# A nanobody interface on a bacterial GIY-YIG domain protein

The target is a bacterial GIY-YIG domain-containing protein, and the binder is a 124-residue nanobody. All structures and outcomes here are model predictions, not experimental results.

Target sequence: MQAYVYIMASAPYGTLYTGVTTNLKQRVWQHKSKIDLSCFTARYEVLNLVYYETSQSIQSAIKREKQLKRWRRRWKIELIEKMNLDWRDLYSSI

Starting nanobody: QVQLQESGGGLVQAGGSLRLSCTVSGRILSISASGWFRQAAGKGREFVAAMSWSDDFTYHTDSVKGRFTISKDSAKNTMYLQMNSLKPEDTAVYYCAHVNIYTSGRRSRRITNWGQGTQVTVSS

Residues are numbered sequentially along each chain, not by an antibody scheme. In the starting design, binder S32, A33, S52 and F57 gather around target W29, while binder D55 forms a salt bridge with target K25 on the same helix. Binder I31 lies against target K32 and Y91, and binder F37 and V99 meet target I35. In CDR3, R106 and S108 hydrogen-bond to target N48, and R110 pairs with target E45.

Every substitution is in the binder, and each design is compared with its parent, the best design so far.

## CDR2 and the helix carrying target W29

With S52→E and Y59→L, the modelled interface deteriorates sharply. The model cannot place this design with confidence, so there are no new contacts to read. In the parent, S52 sits against target W29 and Y59 only grazes target Q30. A longer, charged glutamate may fit poorly beside the tryptophan ring, though either substitution could be responsible.

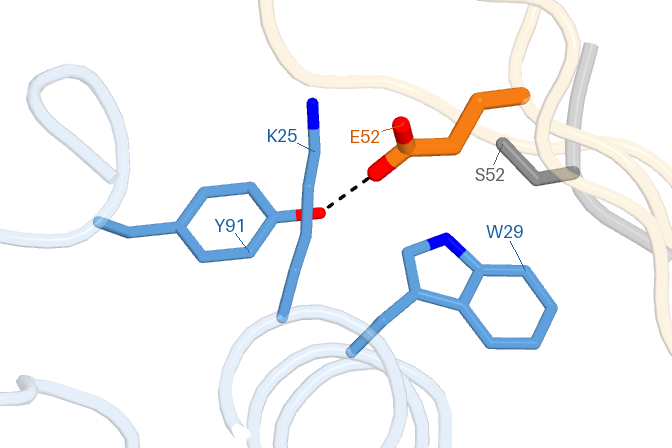
S52→E near target K25, W29 and Y91, with the old side chain gray, the new one orange and target residues blue. The close-ups each come from a single predicted structure, whose polar contacts are dashed; the text counts only contacts that most of the models share.

M51→W with F57→V is predicted to weaken binding greatly, and no reliable pose emerges. M51 has only marginal contact with target W29, whereas the F57 ring spans target K25, Q26 and W29. Valine probably cannot cover that surface, and the bulky tryptophan may disturb the loop.

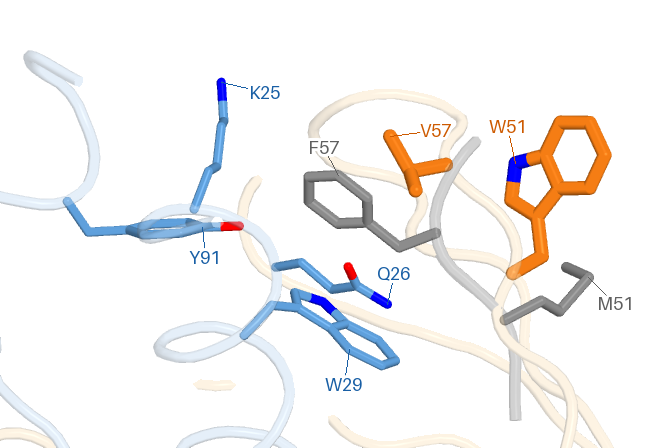
F57→V and M51→W with target K25, Q26, W29 and Y91.

The next design carries D55→W and T112→I, and predicted affinity increases. Position 55 trades its salt bridge to target K25 for packing against K25, W29 and Y91. An indole ring suits a lysine's hydrocarbon stem and two aromatic neighbours, making it the likelier contributor, since I112 has no steady contact where threonine brushed target I35. Binder I101 also reaches target S33, while binder T58 loses its backbone hydrogen bond to target Q26. This design becomes the parent.

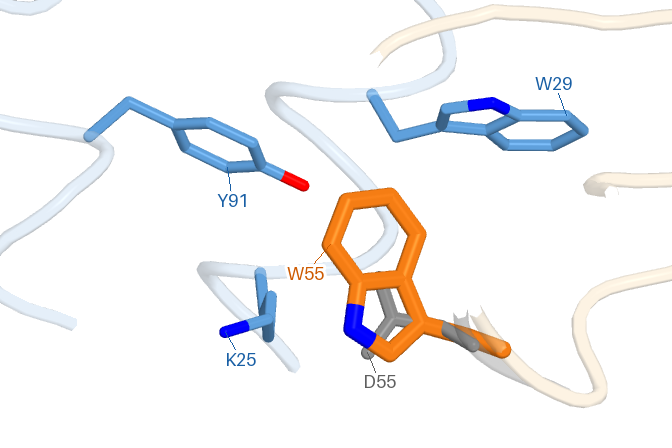
D55→W beside target K25, W29 and Y91.

After F57→I and I101→V, the modelled interaction gets weaker. I57 keeps target Q26 and W29 but exchanges K25 for Q30, and the shorter V101 holds target K32 without S33. Binder I31 and F47 gain contacts, but binder S32 and A33 lose their hold on target W29, and W55 leaves target Y91. The pattern suggests a shift to a poorer fit around the helix.

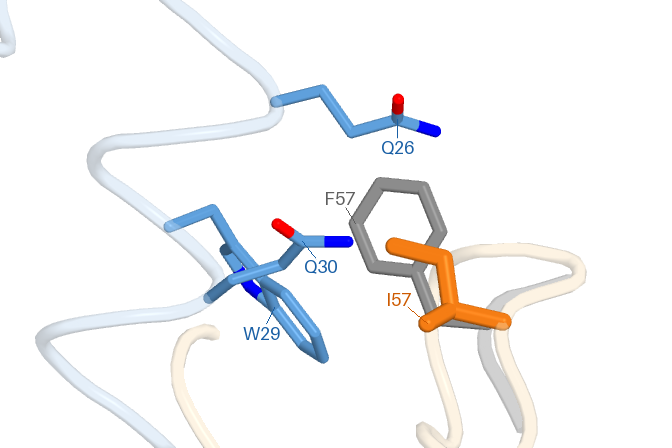
F57→I with target Q26, W29 and Q30, the old binder laid onto the new pose.

## Across the three loops

Combining F57→N with R110→Q brings a large decrease in predicted affinity and leaves the binder's position uncertain. Asparagine removes the aromatic cover over target W29. In this parent, R110 hydrogen-bonds to the backbone of target S33 and rests against K34 and L47, a span that the shorter glutamine may not manage.

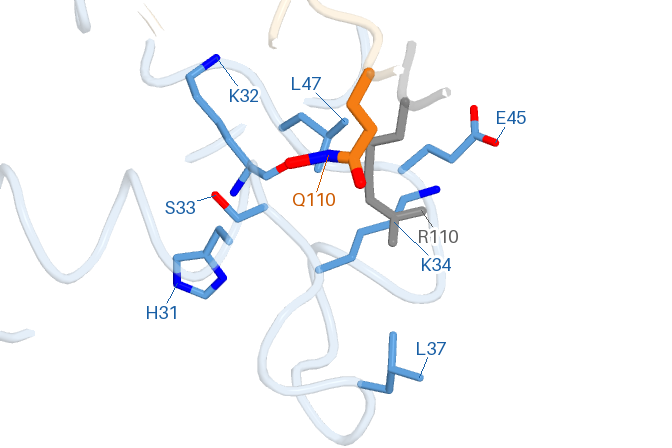
R110→Q among target H31, K32, S33, K34, L37, E45 and L47.

S52→G and S108→F together make the modelled interaction much weaker, again without a dependable pose. Glycine removes the side chain next to target W29. S108 lies against target L47 and hydrogen-bonds to N48, and phenylalanine replaces its small hydroxyl-bearing side chain with a ring that may not fit.

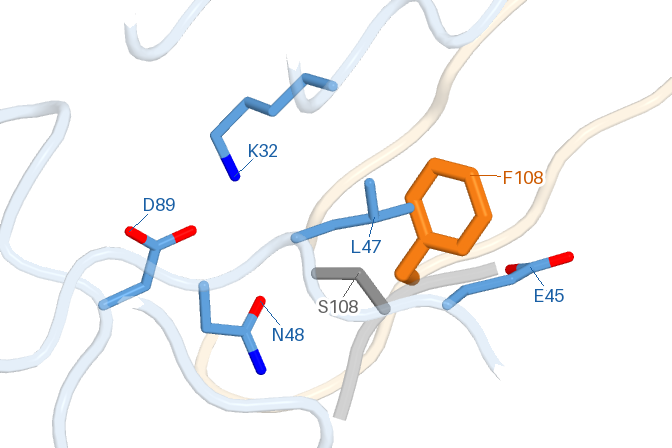
S108→F with target K32, E45, L47, N48 and D89.

With I31→V and Y59→D, the modelled interface improves. V31 retains the contact with target Y91, and position 59 moves from glancing contact with target I35 and D36 to equally light contact with Q30 and K34. Binder T58 regains its backbone hydrogen bond to target Q26, and R110 settles against target A42. An acid near K34 may be favorable, but the contacts do not show which substitution helps. Both are carried forward.

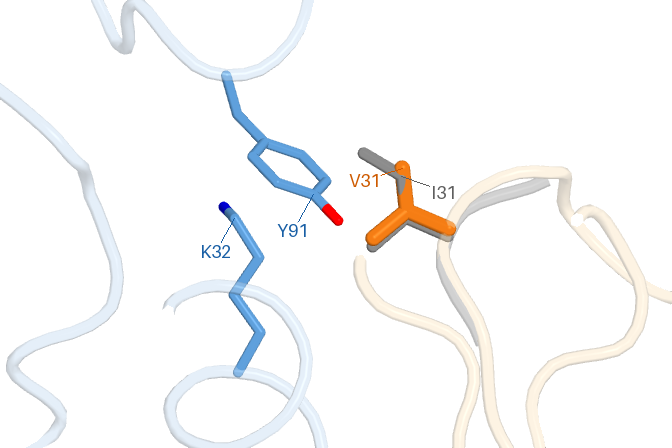
I31→V beside target K32 and Y91.

A design with S52→T, I101→V and R106→E is predicted to weaken binding severely, and its placement is unresolved. In the parent, R106 contacts target P12 and W87 and hydrogen-bonds to N48 and the backbone of D86. Glutamate reverses the charge and cannot donate a side-chain hydrogen bond. The other substitutions add a branch beside target W29 and trim the residue against target K32, so the cause remains open.

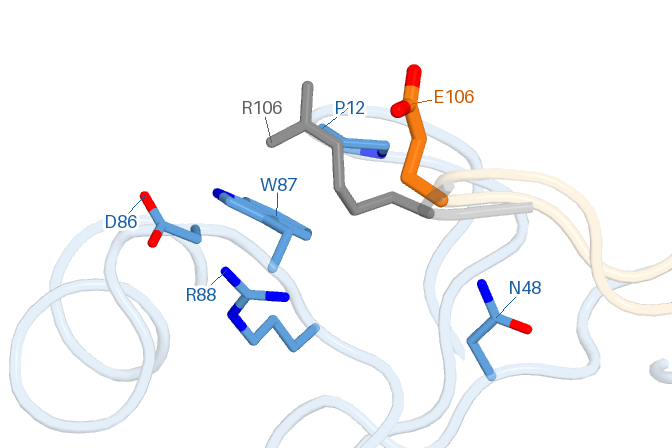
R106→E with target P12, N48, D86, W87 and R88.

For A50→D with R107→K, predicted affinity decreases steeply, and the model finds no convincing arrangement. A50 only skims target W29, while R107 rests against target A11. Aspartate introduces a charge, and lysine keeps one but lacks arginine's flat guanidinium group. These modest parent contacts do not explain so large a loss.

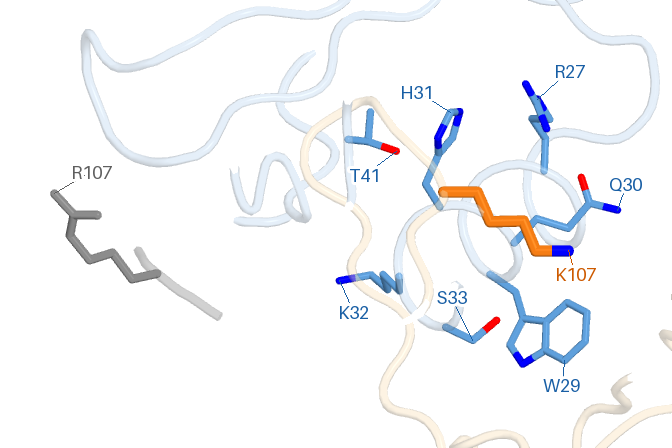
R107→K with target R27, W29, Q30, H31, K32, S33 and T41, the variant laid onto the earlier design's pose.

## CDR3 along the target's loops and strand

S32→G, R106→Y and R107→K cause the modelled interface to deteriorate markedly. G32 keeps the hydrogen bond to target W29, which needs only the binder's backbone. Y106 likewise keeps its backbone bond to target N48 and lies against P12, D86 and R88, but the D86 hydrogen bond and W87 contact disappear. K107 leaves target A11 and merely brushes S10 and N48. The T58 bond to target Q26 and the R110 contact with target A42 also go, suggesting a wider loosening.

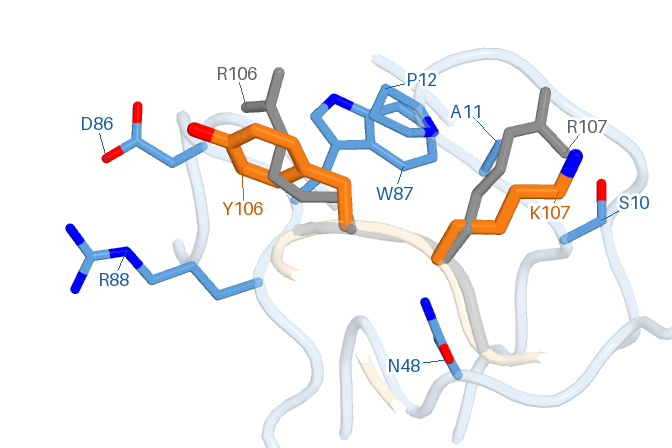
R106→Y and R107→K with target S10, A11, P12, N48, D86, W87 and R88.

When W55→D, R106→Y and R110→P are combined, the modelled interaction gets far weaker. D55 hardly reaches target K25 and Y91, and the earlier salt bridge does not return. Y106 keeps target P12 and N48 but again lacks the D86 bond. Proline has no hydrogen-bond donor to replace the bonds from R110 to the backbone of target K34 and A42, and it only grazes Y44 and L47. A new contact between binder F37 and target L37 evidently does not compensate.

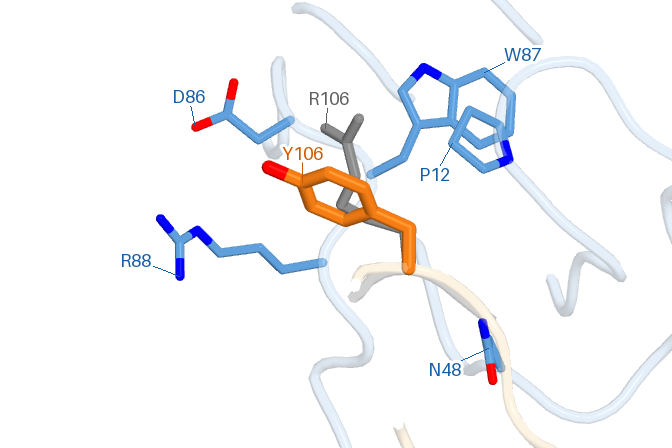
R106→Y with target P12, N48, D86, W87 and R88.

V31→P with T103→Y sends predicted affinity sharply down. P31 touches target K32 as well as Y91, and Y103 hydrogen-bonds to target K32 and D89, where threonine scarcely reached D89. However, W55 comes off target W29, V99 loses target S33, and R106 moves from target W87 toward the like-charged R88. The new hydrogen bonds seem to come at the cost of established packing.

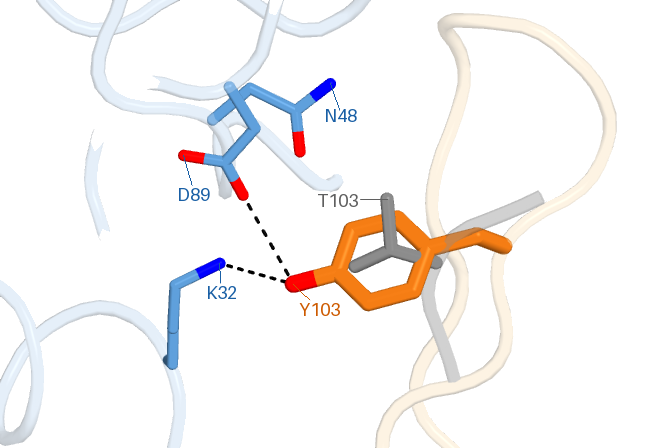
T103→Y beside target K32, N48 and D89.

## Around target W29, K34 and I35

Introducing S52→R, D59→A and V99→P is predicted to weaken binding drastically, with no trustworthy pose. Arginine puts a long, charged side chain beside target W29, alanine removes the acid near target K34, and proline constrains CDR3 where valine meets target S33. Any of these could contribute.

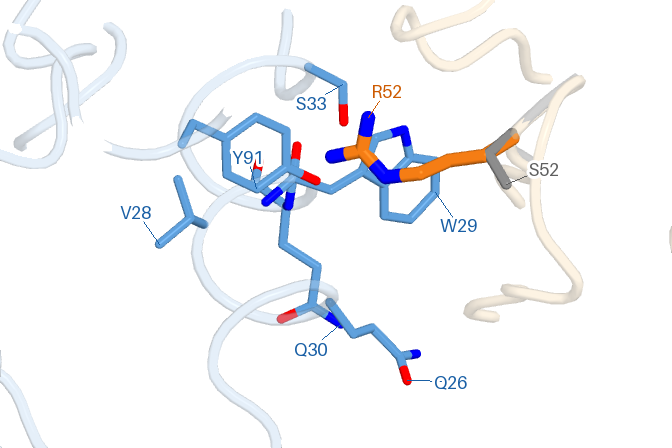
S52→R with target Q26, V28, W29, Q30, S33 and Y91, the variant laid onto the earlier design's pose.

With A50→D, R109→T and I111→E, the modelled interaction gets stronger. D50 forms a salt bridge with target K34, where alanine only skimmed W29. Neither R109 nor I111 had a steady contact; T109 lightly touches target E45 and L47, and E111 stays clear. The T58 bond to target Q26 and the V99 contact with target S33 are lost. The salt bridge is a plausible source of the gain, though it is not isolated. Since D50 is tolerated here, R107→K becomes the likelier culprit in their earlier pairing. This design is the new parent.

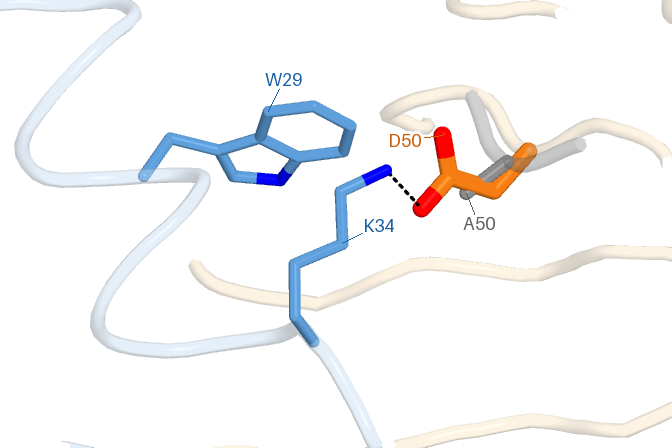
A50→D with target W29 and K34.

M51→L, F57→Y and S108→L produce a steep decrease in predicted affinity, and the pose becomes indeterminate. M51 is peripheral to target W29. Tyrosine preserves the ring that covers target K25, Q26 and W29 but adds a hydroxyl, while leucine brings bulk and no side-chain hydrogen bonding to the spot beside target L47 and N48. Tyrosine's own effect cannot be separated out.

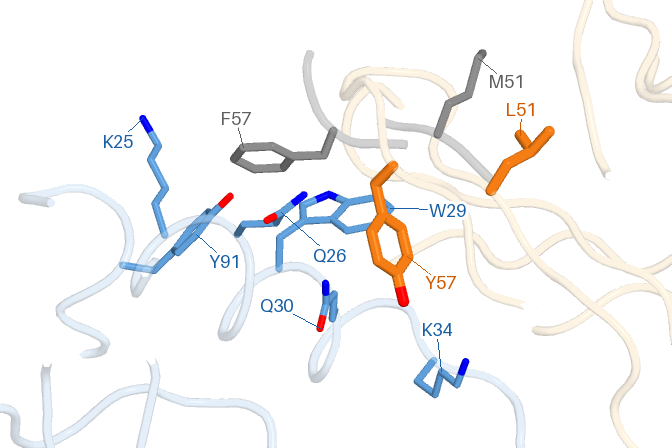
F57→Y and M51→L with target K25, Q26, W29, Q30, K34 and Y91.

Under V99→Q and R110→H, the modelled interface deteriorates heavily, and the binder cannot be positioned reliably. Glutamine puts a polar group where valine meets the hydrophobic target I35. Histidine is probably too short to reproduce the arginine's bonds to the backbone of target K34 and A42 while also lying against L47.

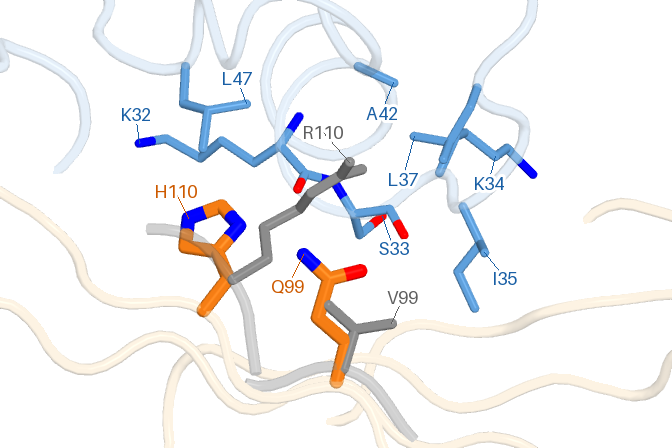
R110→H and V99→Q with target K32, S33, K34, I35, L37, A42 and L47, the variant laid onto the earlier design's pose.

## What this target wants from a binder

The best design carries I31→V, A50→D, D55→W, Y59→D, R109→T, I111→E and T112→I. Its modelled interface is confidently placed and greatly improved over the start.

Final nanobody: QVQLQESGGGLVQAGGSLRLSCTVSGRILSVSASGWFRQAAGKGREFVADMSWSWDFTDHTDSVKGRFTISKDSAKNTMYLQMNSLKPEDTAVYYCAHVNIYTSGRRSTREINWGQGTQVTVSS

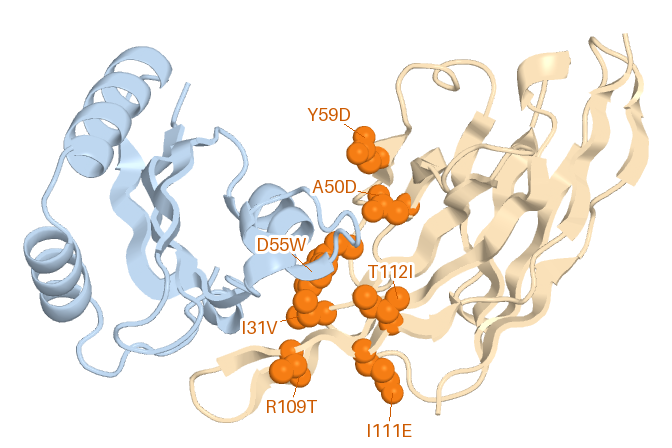
The whole final complex, with the target pale blue, the binder pale orange and side chains that differ from the start as orange spheres.

The predictions favor aromatic cover over target K25, W29 and Y91, supplied by binder W55 and F57, with small S52 and A33 close against W29. They favor acids near target K34, where binder D50 and D59 both form salt bridges in the final model. Nonpolar side chains complete this face: binder F37, V99, I112 and W114 meet target I35, V31 meets target Y91, and I101 meets target K32.

In CDR3, the favored pattern is arginine at 106 and 110, reaching the backbone of target D86, K34 and A42, with a small hydrogen-bonding serine at 108 beside target L47 and N48.

Every design replacing binder S52, F57, V99, I101, R106, R107, S108 or R110 fares worse, even with conservative substitutions. Because substitutions always come in groups, this argues for caution without proving any one residue essential. The predictions also discourage adding peripheral hydrogen bonds at the expense of the packing around target W29.